Changing a minibinder against a putative NAD kinase

An aspartate stood out in this largely hydrophobic site, in a loop just before one of the target's strands. The target was a putative polyphosphate/ATP-dependent NAD kinase from Alphaproteobacteria, possibly a single domain of it. Every structure and binding effect described here was predicted by computation rather than measured.

Target sequence: MQVAGERAAKALIRLTASLPQVNVLTVAGAMGEQVARLAGIEPKVLHLSNTGLSTSADTRSAVGSMVTEGVDLILFAGGDGTARDILSESGRKVPILGIPAGVKMHSAVFGTTPANAGHLAALFLSGSASAQVRDAEVMDLDEDAFRAGSISAQLYGHAPSPFERRLAQNA

Starting binder sequence: MTIEEKRAEAENLREQSAGFLEQHGGEPRDEVDSLFRKLDENEEVSDEEFERAMERLREIRRDNARILFLA

Here is the predicted structure of the unmutated complex.
Amino acid sequence: MQVAGERAAKALIRLTASLPQVNVLTVAGAMGEQVARLAGIEPKVLHLSNTGLSTSADTRSAVGSMVTEGVDLILFAGGDGTARDILSESGRKVPILGIPAGVKMHSAVFGTTPANAGHLAALFLSGSASAQVRDAEVMDLDEDAFRAGSISAQLYGHAPSPFERRLAQNA
Amino acid sequence: MTIEEKRAEAENLREQSAGFLEQHGGEPRDEVDSLFRKLDENEEVSDEEFERAMERLREIRRDNARILFLA
Repeated sequence: MQVAGERAAKALIRLTASLPQVNVLTVAGAMGEQVARLAGIEPKVLHLSNTGLSTSADTRSAVGSMVTEGVDLILFAGGDGTARDILSESGRKVPILGIPAGVKMHSAVFGTTPANAGHLAALFLSGSASAQVRDAEVMDLDEDAFRAGSISAQLYGHAPSPFERRLAQNA
Repeated sequence: MTIEEKRAEAENLREQSAGFLEQHGGEPRDEVDSLFRKLDENEEVSDEEFERAMERLREIRRDNARILFLA
């Protein structure tokens, strides 16, 4: 299991410790199922058609399927690019929360640690007044500026995201 | 707690709970539906009625929570 998978599993373990009845939907194989099972979860597994074209396309396909199914939160491991892909497909229909990857993320949709992301997810899902949804910036590296030799982040939009001042990253 | 404070907290949770409420109909929702009707109509709600309804809504959320997880 990759280090990123272990971080994601930690978030899921914290979530299910607080909310053992949560229903977890995910994608077969490495895109979610393996990590969910590592965390001790029996997920409902989606089998995507036309996988392997790109990580971005697979992410958008999973989100599209799940927006139709009606989920209450999208919890993801990844970086700003993943957040951007999820926003582009789901729009603003479903709150999103990122499990931090251990590198700097520019978007405001991430928990401060994997465990804190799991905890924040549980607070939001259970309806705690302390975990309110905010309109969080989705940022990513400006690739044109980067190719031109500079480092700059670009705003791609805003997503509804659970927030608690100790558990989520500030913008 | 003022009626404005109750409305703010309840409306925030109602907005976040639309999917849960659609999935869970019937009798266990009566207190929740009564609270939201009273708040929409600016009727008085005791602290006791408010807390019971809010806790009921949190219970519905805990029982029905559904997430998409992507690794």

The 71-residue binder laid its terminal strand between the target strands bearing Leu25 and Leu75, beside that aspartate, Asp72. Its first and third helices met the target around Leu125 and Gly127. Each variant was made from, and compared with, the best design so far, called the template. All changes were in the binder.

The first variant combined p.Arg62Leu and p.Arg66Leu. Arg62 had rested against target Leu19 and Ser126, while Arg66 had hydrogen-bonded to the target's Glu69, Gly70 and Asp72. The predicted effect was strongly negative. No reliable complex emerged, so neither change could be singled out.

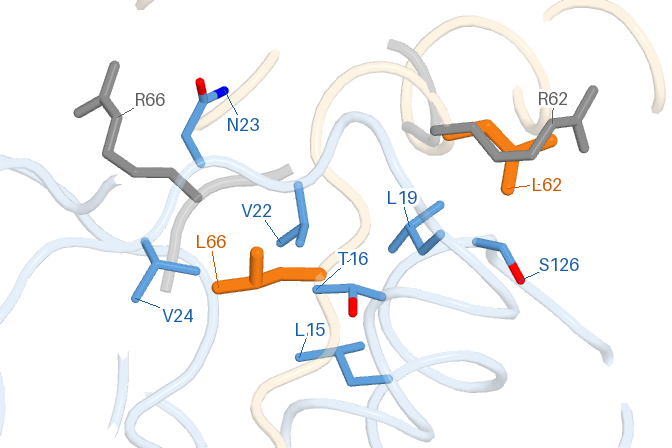
Changes p.Arg62Leu and p.Arg66Leu overlaid on the starting pose near target Leu19, Asn23 and Ser126, with old side chains gray, new ones orange and target residues blue. Only one of the repeated predictions is pictured each time, with dashes for its possible hydrogen bonds; the description keeps to bonds found in a majority of the models.

Next came p.Glu9Leu, p.Arg66Ala and p.Phe69Pro. Glu9 had grazed target Ala129, Arg66 had bound the Asp72 loop, and Phe69 had nestled among target Ala8, Leu12, Val35 and Leu75. Predicted affinity fell sharply, and the binder found no dependable position. Proline lacks an amide hydrogen and may have broken the strand pairing, although it was not tested alone.

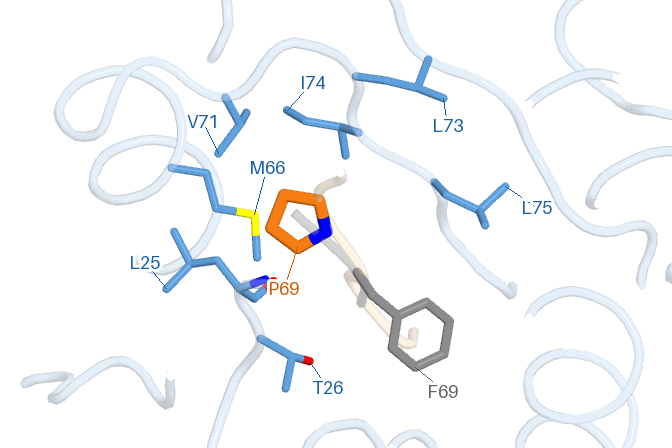
Change p.Phe69Pro beside target Leu25, Thr26 and Leu75.

Another variant paired p.Arg61Trp with p.Arg66Gln. Arg61 had hydrogen-bonded to the backbone of target Phe124 and Leu125, and Arg66 to that of Glu69 and Gly70. A large loss was predicted. Both sets of bonds disappeared, though Trp61 still touched target Phe124 and Leu125. The rigid indole may have fitted poorly at the end of that target helix.

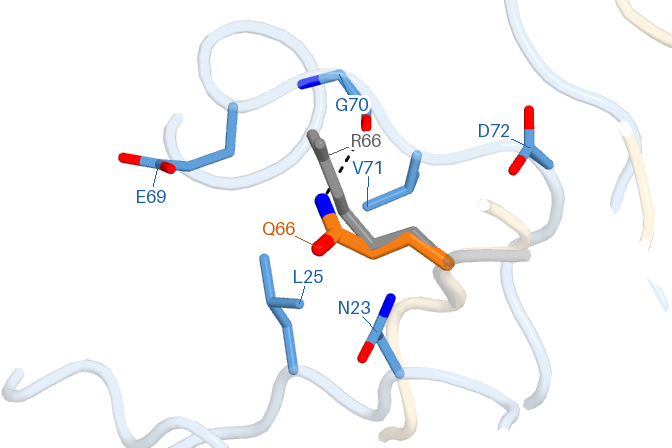
Change p.Arg66Gln beside target Asn23, Glu69, Gly70 and Asp72.

The change p.Arg58Ala shortened a side chain that had lain against target Ser126 and hydrogen-bonded to the Gly127 backbone. It was predicted to be damaging. Alanine only brushed Ser126, suggesting that arginine's reach and hydrogen bond had helped secure the third helix.

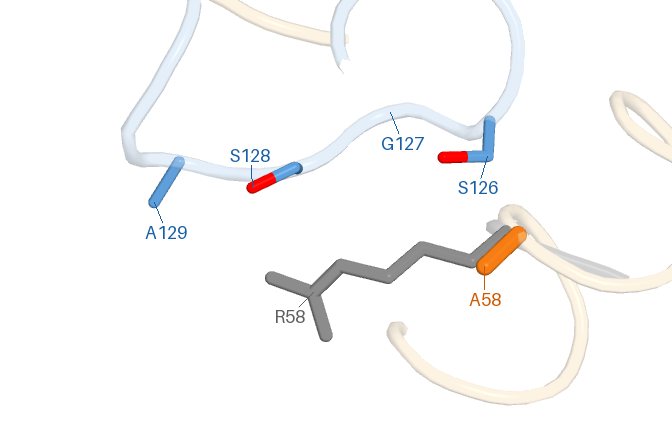
Change p.Arg58Ala beside target Ser126 and Gly127.

In the strand, p.Leu68Ala accompanied p.Phe69Leu. Leu68 had contacted target Val63, Met66, Val71 and Ile74, and Phe69 had occupied the pocket by target Leu12. The pair was predicted to be tolerated, without displacing the template. Ala68 lost only target Val63, while Leu69 met target Leu12, Val24, Val35 and Ala36. The backbone pairing survived and probably mattered more than side-chain size.

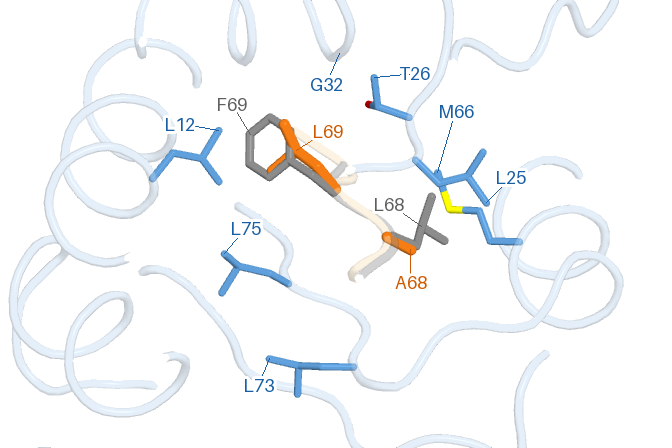
Changes p.Leu68Ala and p.Phe69Leu among target Leu12, Leu25, Met66 and Leu75.

The following variant joined p.Asn64His to p.Arg66Gln. Asn64 had skimmed target Asn23 and Asp72, and Arg66 had touched target Val71 while bonding to the surrounding loop. Predicted affinity rose, and this became the template. His64 remained peripheral, and Gln66 lost the Val71 contact but this time kept the loop hydrogen bonds. Binder Phe20 also reached target Leu125. Glutamine's effect apparently depended on its companions, and neither change could claim the gain alone.

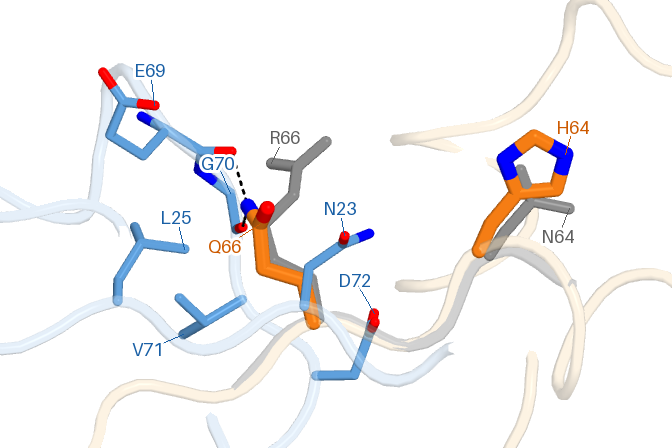
Changes p.Asn64His and p.Arg66Gln near target Asn23, Gly70 and Asp72.

On the first helix, p.Gln16Met replaced a residue lying against target Phe124 and Val133. The predicted effect was positive, and the change was carried forward. Methionine kept those partners and added target Gly127, Ala131 and Gln132, while binder Asn12 gained a hydrogen bond to the Ala131 backbone. A flexible, nonpolar chain probably suited this hydrophobic patch better than an amide.

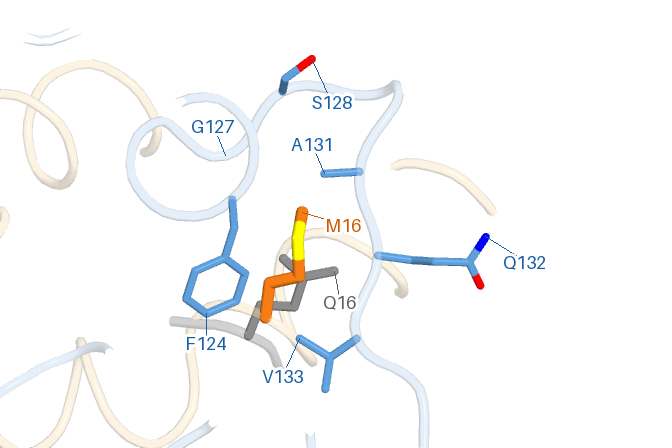
Change p.Gln16Met among target Phe124, Gly127, Ala131 and Val133.

Then p.Phe20Pro was combined with p.Ile67Val. Phe20 had leaned on target Asp72, and Ile67 had sat among target Val24, Leu73, Leu75 and Leu125. The result was a predicted loss. Valine no longer reached Leu75 or Leu125, and binder Asn12 lost its bond to target Ala131. Poorer filling of the core, a helix distorted by proline, or both could have been responsible.

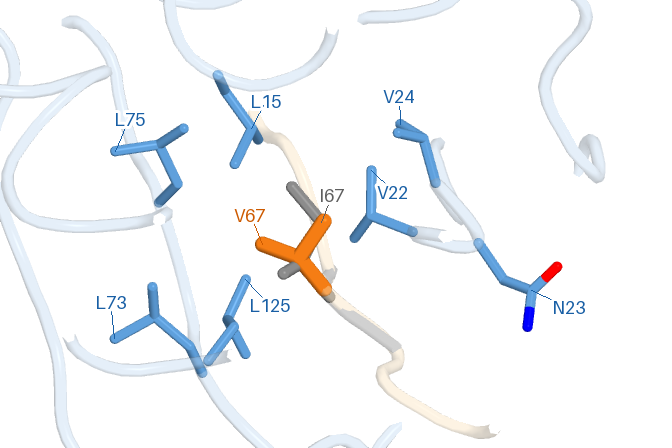
Change p.Ile67Val among target Val24, Leu73, Leu75 and Leu125.

A further variant carried p.Gly19Ile and p.Leu68Gly. Gly19 had made no lasting contact, whereas Leu68 had lain against target Val63, Met66, Val71 and Ile74. Predicted affinity dropped steeply. Ile19 hardly reached the target, and Gly68 kept only its backbone bonds. Glycine may have both emptied the pocket and made the strand too flexible.

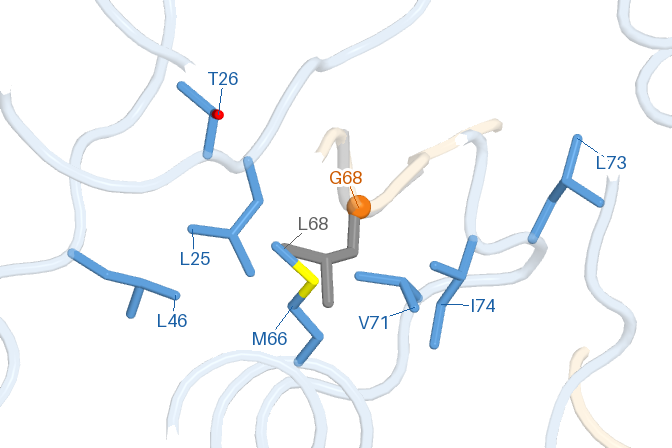
Change p.Leu68Gly near target Met66, Val71 and Ile74.

The same p.Gly19Ile and p.Leu68Gly were then tried with p.Gln23Arg. Gln23 had touched target Gly70 and hydrogen-bonded to the Val71 backbone. Again the predicted loss was large. Arg23 formed a salt bridge with target Asp72, and Ile19 met target Lys93 and Val94, but these contacts apparently could not offset the missing side chain at binder position 68.

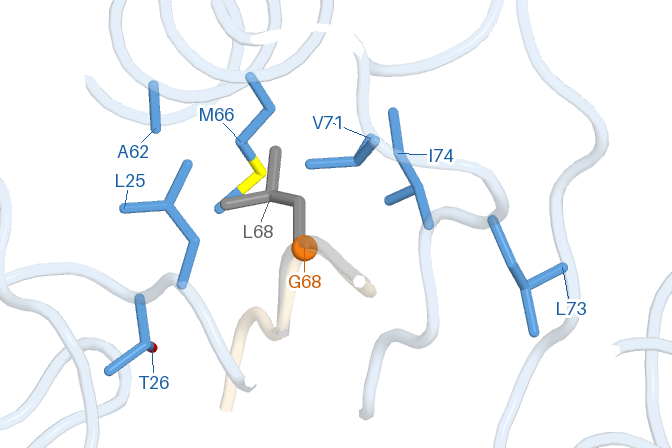
Change p.Leu68Gly near target Leu25, Ala62, Met66 and Ile74.

The single change p.Leu68Val shortened the residue facing target Val63 and Ile74. Predicted affinity was essentially unchanged, and the template stayed. Valine gave up Val63 but held target Met66, Val71 and Ile74. As with alanine, a smaller nonpolar group seemed sufficient.

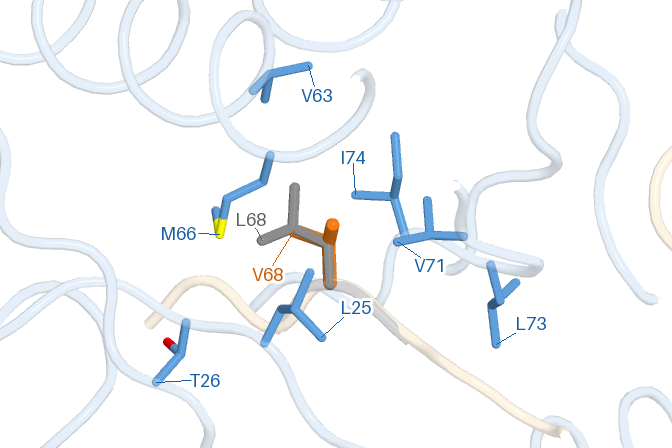
Change p.Leu68Val among target Val63, Met66, Val71 and Ile74.

The next variant combined p.Met16Arg, p.Gln23Lys and p.Gln66Arg. Met16 had covered the target's Phe124 patch, and both glutamines had bonded to its Asp72 loop. The set was predicted to be damaging. Lys23 made a salt bridge with target Asp72, but Arg66 lacked the bond to target Gly70. Arg16 lost target Phe124 while bonding to the Ser128 and Ala131 backbones. The new polar contacts may not have repaid the lost hydrophobic packing.

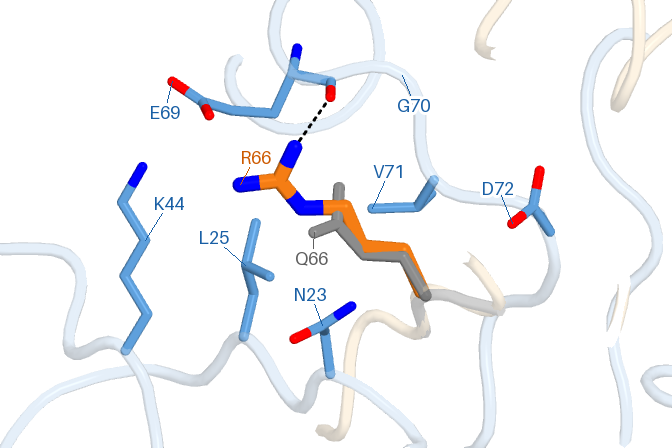
Change p.Gln66Arg beside target Glu69, Gly70, Val71 and Asp72.

With p.Arg62Ile, the residue touching target Leu19 and Ser126 became nonpolar. The predicted effect was neutral, and the change was not retained. Isoleucine kept both contacts, implying that the charge was dispensable here.

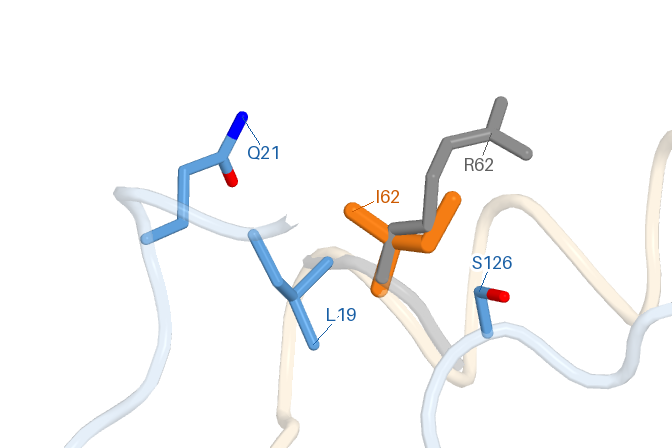
Change p.Arg62Ile beside target Leu19 and Ser126.

Another variant brought together p.Gly19Ile, p.Ile60Phe and p.Arg61Met. Neither Gly19 nor Ile60 had engaged the target consistently, while Arg61 had bonded to the backbone of target Phe124 and Leu125. The combination was predicted to be advantageous and became the template. Ile19 settled against target Asp72, Val94 and Pro95, and Phe60 stayed out of the interface. Met61 gave up the hydrogen bonds but touched target Leu125 and Gly127, and binder Phe20 gained target Phe124 and Leu125. Broader nonpolar packing may explain the gain, though no change was isolated. Alongside the tryptophan variant, this suggested that shape mattered more than hydrogen bonding at binder position 61.

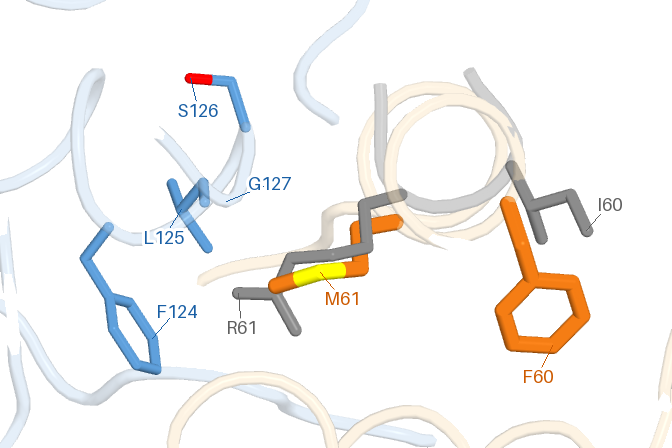
Changes p.Ile60Phe and p.Arg61Met near target Phe124, Leu125 and Gly127.

Then came p.Asn12Ala with p.Arg62Leu. Asn12 had hydrogen-bonded to the backbone of target Ala131, and Arg62 had contacted target Leu19 and Ser126. The predicted effect was severely negative, with no trustworthy binding arrangement. Losing the asparagine's bond may have contributed. Leucine at binder position 62 had now featured in two large predicted losses, but never alone, and the contacts did not explain its contrast with isoleucine.

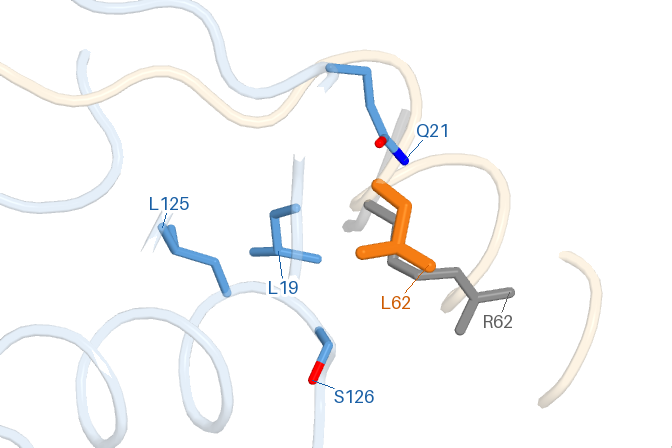
Change p.Arg62Leu near target Leu19, Leu125 and Ser126.

By itself, p.Phe69Leu removed the ring lying among target Ala8, Leu12, Val35 and Leu75. Predicted affinity held about steady, and the template was kept. Leucine packed only against Val35 but preserved the bonds to target Leu25 and Thr26, again suggesting that the backbone carried this position.

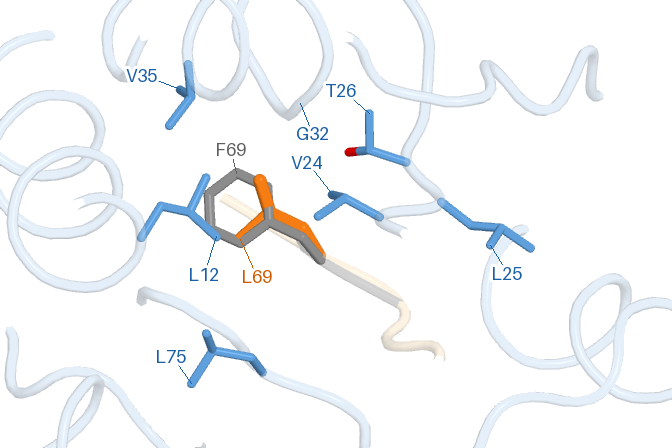
Change p.Phe69Leu among target Leu12, Thr26, Val35 and Leu75.

The changes p.Ala65Arg and p.Leu68Ile were made together. Ala65 had paired with the backbone of target Asn23 and touched Leu125, while Leu68 had filled the pocket by target Ile74. A large predicted loss followed, and no credible complex formed. Since alanine and valine had been tolerated at binder position 68, crowding by Arg65 seemed the likelier cause, though isoleucine was not cleared.

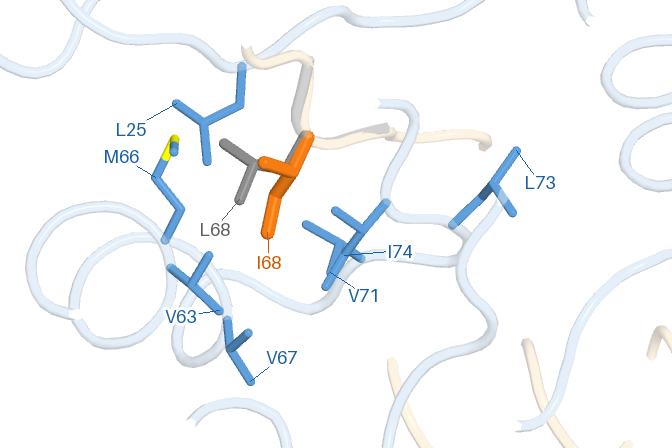
Change p.Leu68Ile among target Leu25, Val63, Met66 and Ile74.

The best design overall carried p.Gln16Met, p.Gly19Ile, p.Ile60Phe, p.Arg61Met, p.Asn64His and p.Arg66Gln. Its predicted binding was far better than that of the starting binder, and its interface was modelled with confidence.

Final binder sequence: MTIEEKRAEAENLREMSAIFLEQHGGEPRDEVDSLFRKLDENEEVSDEEFERAMERLREFMRDHAQILFLA

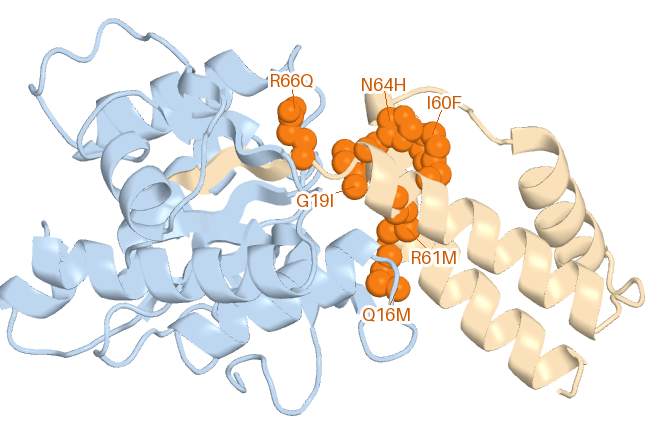
The whole final complex, with the target pale blue, the binder pale orange and side chains that differ from the start as orange spheres.

Against this target, the predictions favored an unbroken backbone pairing along binder residues 65 to 71. Within it, they favored a small residue at 65, a polar one at 66 for the target's Asp72 loop, isoleucine at 67, and nonpolar side chains at 68 and 69, where smaller ones were tolerated. On the helices, they favored methionine at 16 against target Phe124 and Val133, and arginine at 58 reaching the target's Gly127 backbone. The best design also had nonpolar residues at 19, 20 and 61, and asparagine at 12. Salt bridges to target Asp72 did not rescue the variants that made them. The predictions argued against alanine at 58 and, on the weaker evidence of combined changes, against glycine at 68, proline at 20 or 69, tryptophan at 61, leucine at 62, and arginine at 16 or 65.